# A nanobody against ribonuclease VapC

The target is ribonuclease VapC from Alphaproteobacteria, and the binder is a 120-residue nanobody.

Target sequence: MFSLDATTVVDFLRRPSPELVQRMAAAQRAGDLVICAVVLFELSYGAARKAHPTHLDRLNDFLDGGVTVLELDTADAWAAGQIRAELERNGQGIGPFDTLIAGQAKRRGLTLVTSNIREFARVPGLALEDWRA

Starting design: QVQLQESGGGSVQAGGSLRLSCVASGSFSFVYRTDWYRQAPGKQRELVAGIISDGDIVYGDFVKGRFTISRDNAKNTVYLQMDSLKPEDTAVYYCAALVRLGKGRYEWYWGHGTQVTVSS

Predicted complex (target, then binder):
Amino acid sequence: MFSLDATTVVDFLRRPSPELVQRMAAAQRAGDLVICAVVLFELSYGAARKAHPTHLDRLNDFLDGGVTVLELDTADAWAAGQIRAELERNGQGIGPFDTLIAGQAKRRGLTLVTSNIREFARVPGLALEDWRA
Amino acid sequence: QVQLQESGGGSVQAGGSLRLSCVASGSFSFVYRTDWYRQAPGKQRELVAGIISDGDIVYGDFVKGRFTISRDNAKNTVYLQMDSLKPEDTAVYYCAALVRLGKGRYEWYWGHGTQVTVSS
């Protein structure tokens, strides 16, 4: 199961590399694509602030294409809060939305797909992939 | 299959020094970052130091200049030089590394730990 961050979804919807297209299509066929509801929040905000109506249409088509949106549940919130505290104690803080996304992925044993390897590399034990590579 | 092996732990008197080593071996493209953690009985694991492939370094606040992290890329080895040791530094020290395996995959590996004991 692959949890996509907003950077990966945006890259896919704009100008995806051939590698990103192949990896996305394979994971879609396998039913292996999820996004955290916080990622949906980020995508919805990004689409809504654009003046062009096709941004929302692209996002809706993507969401209808075999992607599961995962709600942020109580256990996810607890895990993310503990990760945030640990990272801040270590001087390795990341953004609060990224902490929620990472916390859900780590707790659920998901591989987080992101282009922001440097940011998410601060979270020990989180499996990462960069599909632009 | 990547393995991390710590070495250099042991017993020392307060004020003494130890040098820990962490060697990465196995099949991988490169080590993206290496961290040293420590855990004393009944305490939370805490970051001692970390070094990223671009050369960035982080230290835990309690280090206060007493420890130095360094890297030898030719040997896939990361060192922790620990000087001015205090009894409070007594813990099991763990090496942890985020390793790039290829095709954009990054995975964490952990060593088994090495005991450091500092006597009064």

Numbering is sequential along each chain, with no antibody scheme. All structures and effects described here come from computation, not from experiment.

The nanobody's CDR3 lies along a target strand, with G104 and Y106 forming backbone hydrogen bonds to target D130 and L128. Its W108 covers the preceding target loop, V123 to L126. Binder Y32 and L98 rest against the helix bearing target I117 and A121, while D54 and D56 of CDR2 form salt bridges with target R118. Binder R33 and V58, with framework residues Q44 and L47, meet a neighbouring patch of target R89, N90 and Q92.

Each variant is built on, and compared with, the best design so far, called the template. All mutations are in the binder.

## Y32M and D54G

In CDR1, Y32 lies against target I117 and A121, and in CDR2, D54 pairs with target R118. Replacing them with methionine and glycine is expected to reduce affinity sharply.

M32 touches only R118, G54 makes no lasting contact, and binder W108 loses its side-chain packing with target V123. Giving up an aromatic ring and a salt bridge probably explains the drop, though their shares cannot be separated.

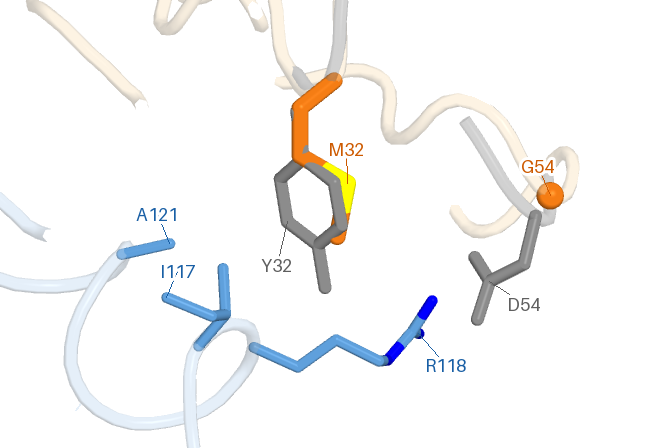
Y32M and D54G near target I117, R118 and A121, with old side chains gray, new ones orange and target residues blue. Throughout, dashed lines are the polar contacts of just the one model drawn; only those that persist from model to model count as bonds in the text.

## G104N

G104 in CDR3 holds target D130 through the backbone alone. With asparagine here, the nanobody is predicted to bind more tightly.

N104 keeps that bond, adds another to the D130 backbone and nestles against the residue. Binder R105 also gains a hydrogen bond to target T111. A small polar side chain seems to supplement the strand pairing without disturbing it. This variant becomes the template.

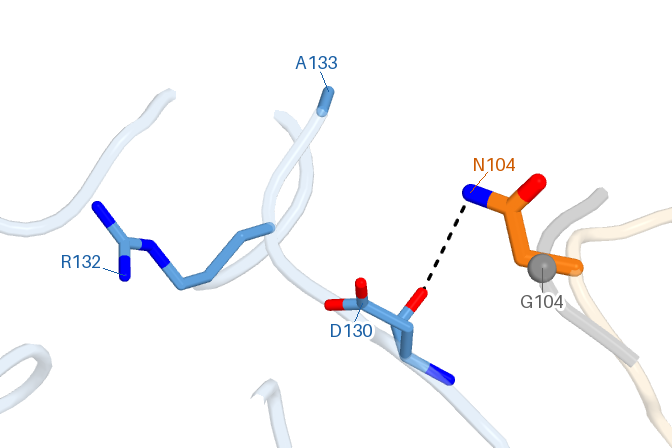
G104N beside target D130, R132 and A133.

## F30S and I57T

Neither F30 in CDR1 nor I57 in CDR2 has a persistent contact with the target. Making both polar comes out ahead in the prediction, and the pair is carried forward.

The new residues also stay clear of the target, so any effect is presumably indirect. Binder Y32 now reaches target R118, R33 reaches target A121, and K103 bonds to the backbone of target A133. The contacts gained with G104N disappear, although N104 now hydrogen-bonds to target R23.

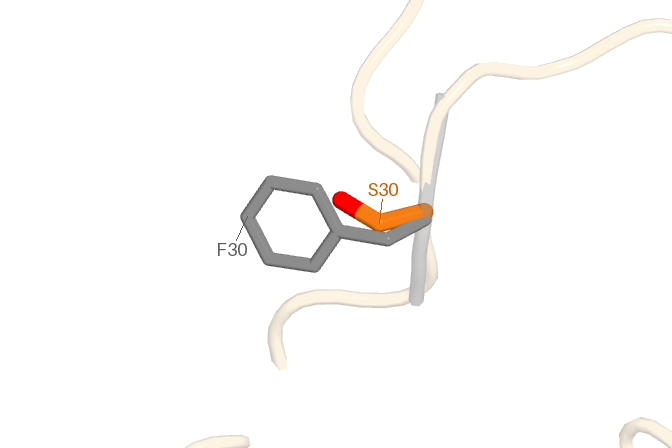
F30S, with no target residue near enough to be drawn.

## Y106D

Y106 in CDR3 rests its ring on target I117 and L128 while pairing with the L128 backbone. Aspartate in its place is expected to hurt badly.

The variant cannot be placed reliably on the target. Aspartate could still make backbone bonds, so the likely trouble is a short, charged side chain where a broad ring covered hydrophobic residues.

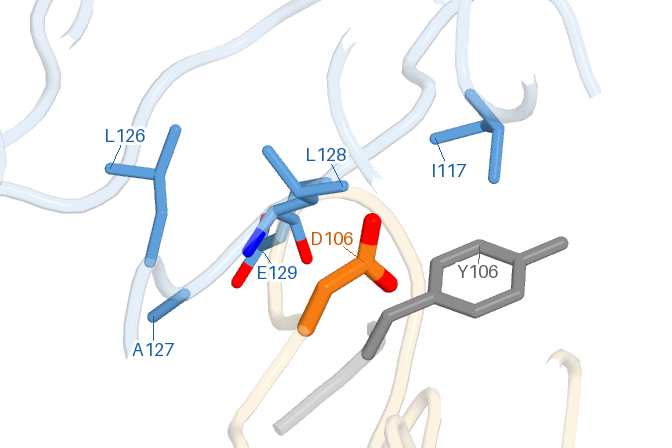
Y106D, laid onto the template's pose, with target I117 and L126 to E129.

## D56E, L98I and N104L

Binder D56 forms a salt bridge with target R118, L98 touches target A121, and N104 bonds to target R23 and D130. The triple mutant falls far behind in the prediction.

No dependable binding mode emerges. Although D56E and L98I preserve chemical character, they alter reach and branching, and N104L removes a polar group. Any of these could be responsible.

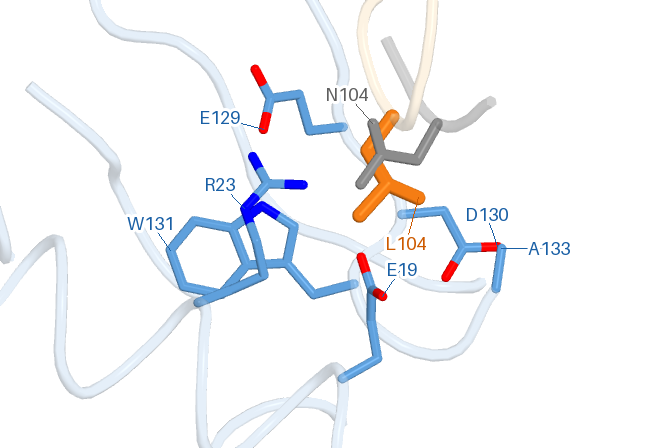
N104L in the template's pose, near target R23, E129 and D130.

## I52L and K103G

I52 in CDR2 only grazes target R118, while K103 in CDR3 leans on target A133 and bonds to its backbone. Leucine and glycine at these positions leave predicted affinity about the same, and the template stays.

L52 sits more fully against R118, and the G103 backbone bonds to target R23. Binder N104 trades R23 for the D130 backbone, while R105 gains a hydrogen bond to target T111 and a salt bridge with target E129. Gains and losses may simply cancel.

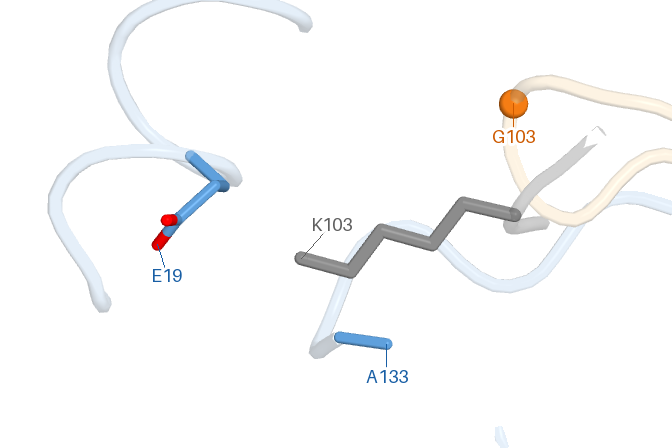
K103G near target E19 and A133.

## Y32E

The template's Y32 spans target I117, R118 and A121. With glutamate instead, the nanobody is predicted to bind far more weakly.

Its position on the target becomes uncertain. A negative charge might seem suited to R118, but that arginine already has aspartate partners, and glutamate probably covers the nonpolar I117 and A121 poorly.

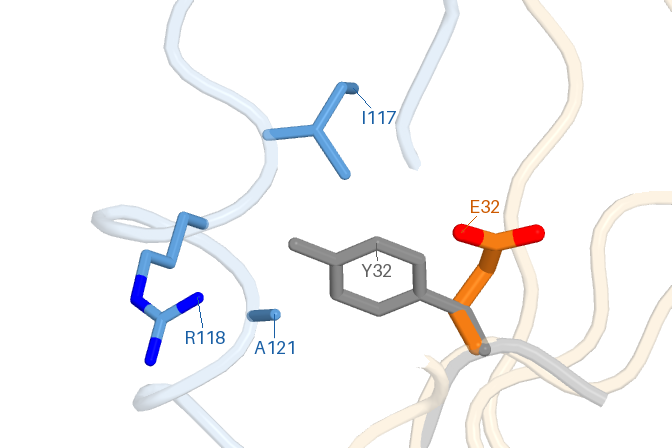
Y32E, overlaid on the template's pose, with target I117, R118 and A121.

## R33N, I52T and N104L

Binder R33 bonds to target Q92 and touches A121, I52 brushes target R118, and N104 bonds to target R23 and D130. Together, these mutations in all three CDRs are expected to reduce affinity greatly.

The prediction settles on no clear complex. Asparagine may be too short to do the work of R33. N104L again appears in a poorly ranked variant, but its companions prevent assigning it the blame.

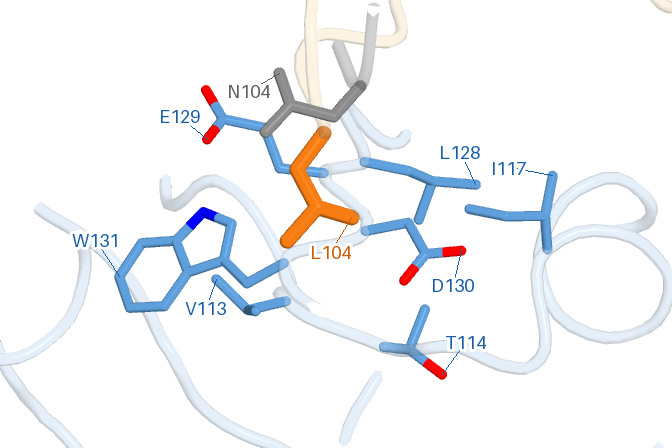
N104L, placed in the template's pose, near target I117 and L128 to W131.

## Y32R and R33Q

Y32 covers target I117, R118 and A121, and its neighbour R33 reaches target Q92 and A121. Shifting the arginine to position 32 and putting glutamine at 33 comes out far behind in the prediction.

No trustworthy arrangement is found. Plausibly, R32 brings positive charge too near target R118, while Q33 lacks the reach of arginine.

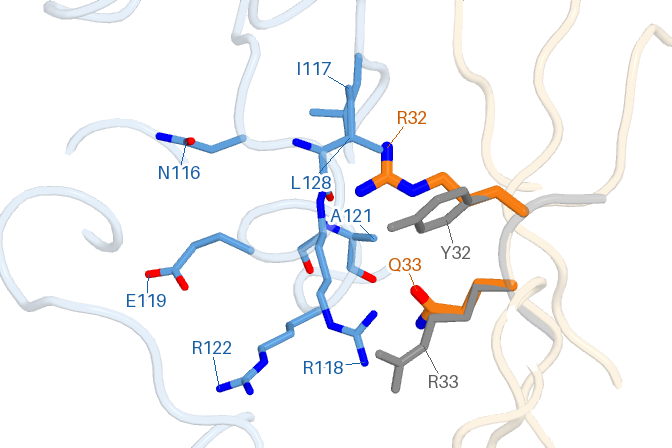
Y32R and R33Q, laid onto the template's pose, near target I117, R118, A121 and R122.

## Y106Q

Glutamine, polar but uncharged, replaces the binder tyrosine lying on target I117 and L128. A large loss of affinity is predicted.

As with aspartate, the binding mode is left unresolved. Unwanted charge therefore cannot be the whole explanation at position 106, and loss of the ring is the likelier common cause.

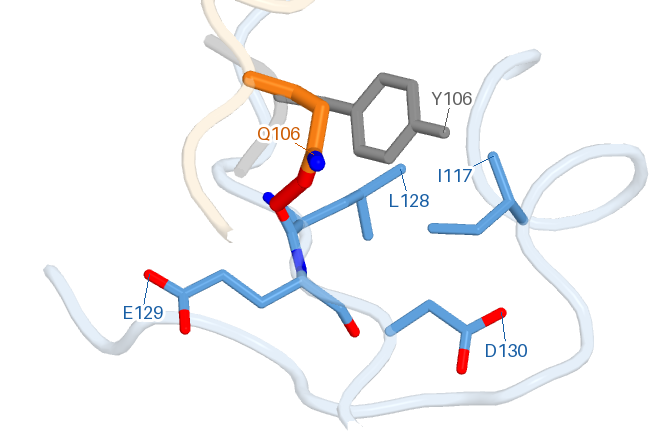
Y106Q with target I117, L128, E129 and D130.

## V31L, R100V and K103G

V31 in CDR1 and R100 in CDR3 have no regular partners on the target, whereas K103 touches and bonds to target A133. This combination is expected to enhance affinity and becomes the template.

None of the new residues holds a contact with the target, so contacts do not explain the gain. Altered loop shape or reduced positive charge might contribute. K103G was also part of an unchanged outcome alongside I52L, and no single mutation can be credited.

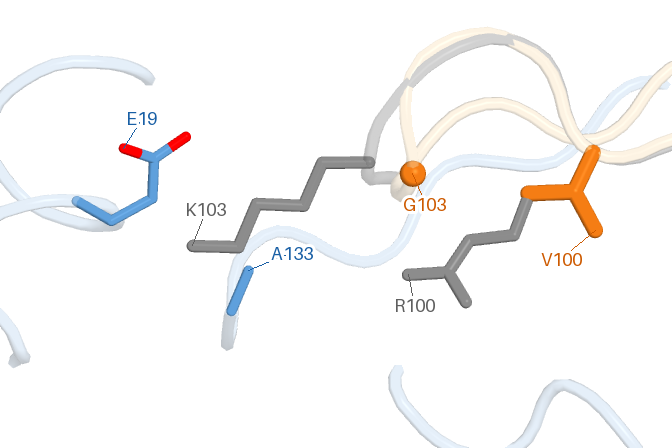
K103G and R100V, with target E19 and A133.

## Y106L and W108Y

Binder Y106 lies on target I117 and L128. W108 spreads across target V123 to L126 and hydrogen-bonds to the V123 backbone. Making both side chains smaller is expected to hurt severely.

The nanobody no longer has a well-defined position. Leucine is hydrophobic but lacks a flat ring, and tyrosine cannot reproduce the breadth of an indole or the placement of its NH. Either mismatch could loosen CDR3.

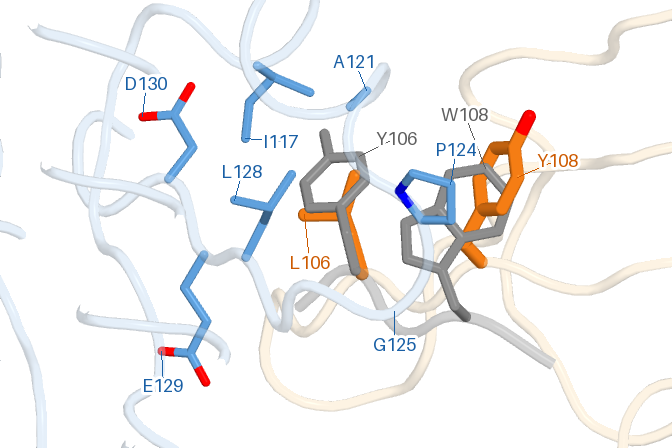
Y106L and W108Y near target I117, A121, P124, G125 and L128.

## Y32Q

Glutamine takes the place of the binder ring that covers target I117, R118 and A121. The variant is predicted to bind much more weakly.

Q32 retains only I117, and a new contact between binder N104 and target D130 does not compensate. Since both glutamine and glutamate fare poorly, this site seems to need the broad surface of a ring.

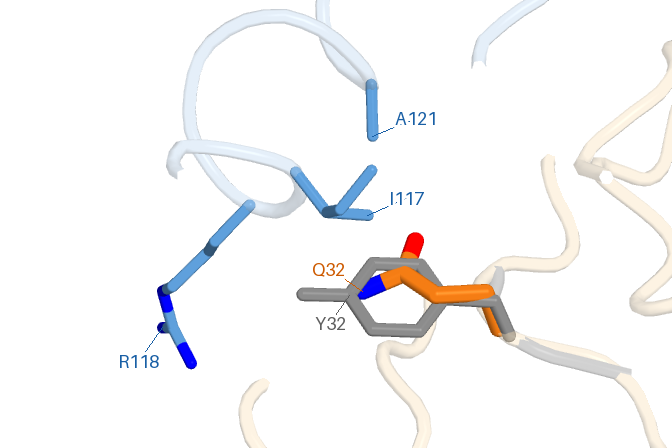
Y32Q beside target I117, R118 and A121.

## Y32F and V58L

Y32F removes the hydroxyl from the ring on target I117, R118 and A121, while V58L enlarges a CDR2 residue touching target Q92. The pair comes out behind in the prediction, though by less than the other variants altering Y32.

Both residues keep their partners, but binder R45 now lies near the like charge of target K106. That repulsion, the missing hydroxyl or the extra bulk could account for the decline. The milder loss is consistent with the ring doing much of the work at position 32.

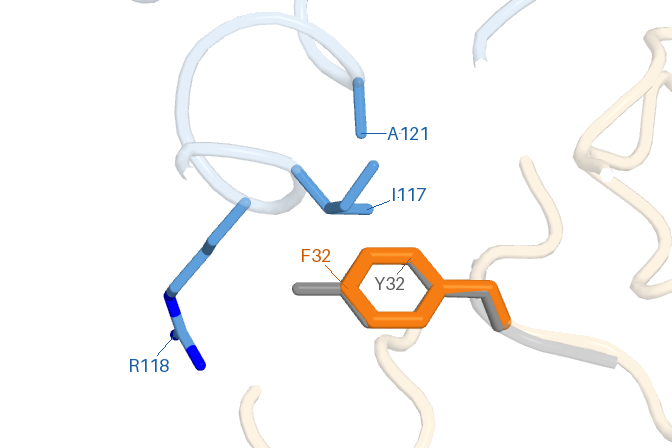
Y32F with target I117, R118 and A121.

## R33P

In the current template, R33 hydrogen-bonds to target Q92. Proline here is expected to reduce affinity steeply.

No reliable complex is obtained. Proline cannot donate that hydrogen bond, and its constrained backbone may also displace the adjacent binder Y32.

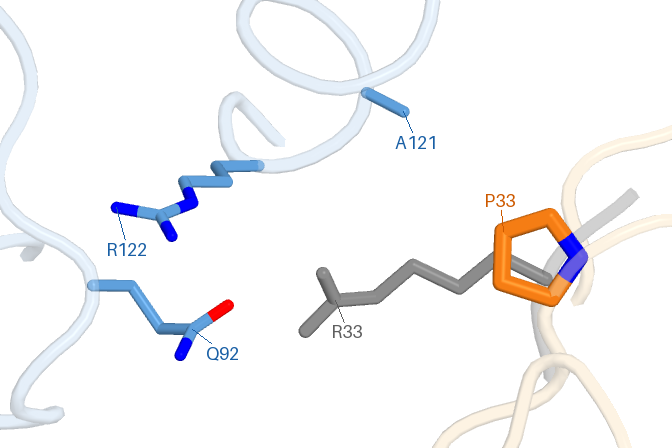
R33P, overlaid on the template's pose, near target Q92, A121 and R122.

## Y32R, L98V and Y106W

Binder Y32, L98 and Y106 together cover target I117, R118, A121 and L128. Changing all three leaves the variant far behind in the prediction.

Its placement is uncertain. Arginine may clash in charge with R118, valine may fall short of A121, and tryptophan may be too bulky. Because Y32R is present, the result cannot show whether position 106 tolerates another aromatic residue.

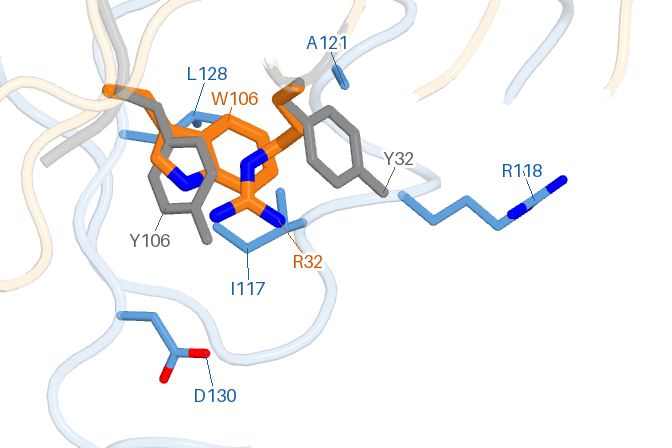
Y106W and Y32R in the template's pose, near target I117, R118, A121 and L128.

## D54W, L98M and N104Y

Binder D54 pairs with target R118, L98 meets target A121, and N104 shares a backbone bond with target D130. With tryptophan, methionine and tyrosine substituted, much weaker binding is predicted.

The model finds no convincing fit. Tryptophan cannot form the salt bridge, and the new rings may crowd the interface, but the effects are not separable.

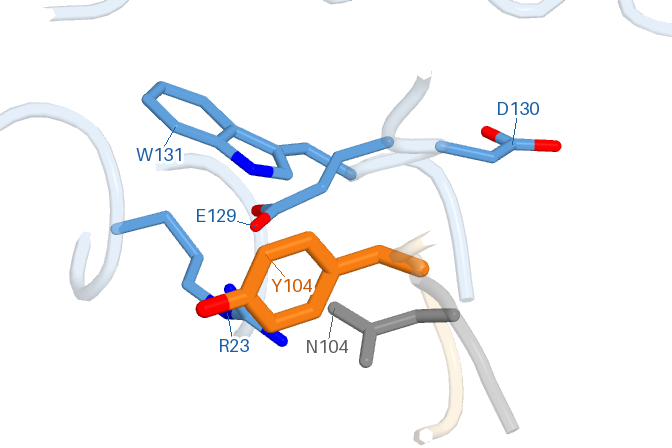
N104Y, laid onto the template's pose, near target R23 and E129 to W131.

## Y32R, N104D and Y106I

Binder Y32 and Y106 both touch target I117, with Y32 extending to R118 and A121 and Y106 to L128. N104 pairs with the target D130 backbone. Mutating the three together is expected to hurt greatly.

Again the binding mode is undetermined. Both rings are gone, and R32 and D104 would each sit near a like charge, target R118 and D130 respectively.

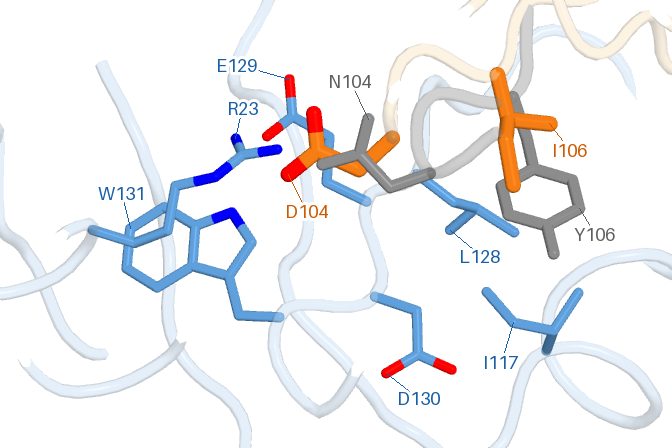
Y106I and N104D, placed in the template's pose, near target I117, L128, E129 and D130.

## What the target asks of a binder

The best design carries F30S, V31L, I57T, R100V, K103G and G104N. It is predicted to bind far more tightly than the starting design, with a confidently modelled interface.

Final design: QVQLQESGGGSVQAGGSLRLSCVASGSFSSLYRTDWYRQAPGKQRELVAGIISDGDTVYGDFVKGRFTISRDNAKNTVYLQMDSLKPEDTAVYYCAALVVLGGNRYEWYWGHGTQVTVSS

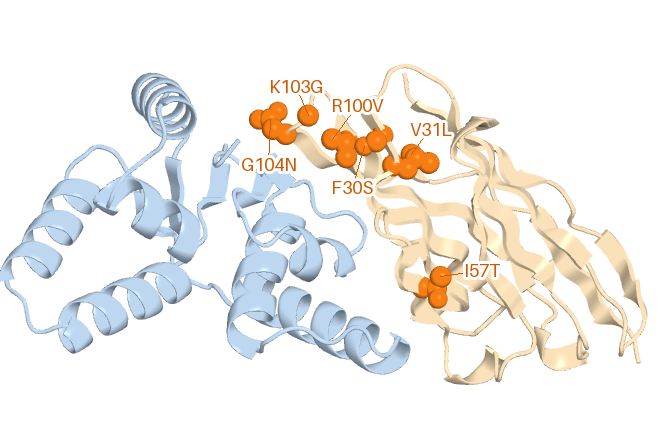
The final complex, with the target pale blue, the binder pale orange and side chains that differ from the start as orange spheres.

The predictions favor keeping the aromatic core: binder Y32 over target I117, R118 and A121, and Y106 over target I117 and L128. Single polar or acidic replacements at either position are very costly. Binder W108 on the target's V123 to L126 loop and L98 on target A121 complete this surface, although neither was varied alone.

Around the core, the favored design pairs its CDR3 backbone with target L128 and D130, with a small, neutral, polar residue at binder position 104. It offers the acidic D54 and D56 to target R118 and the long hydrogen-bond donor R33 to target Q92. Its framework residues Q44, R45 and L47 engage target R89, E86 and N90 respectively.

The predicted gains come from position 104 and from combinations of peripheral mutations whose effects appear indirect. The predictions argue against removing the core rings, placing proline at 33 and, less certainly, giving up the salt bridges to target R118 or bringing like charges together across the interface.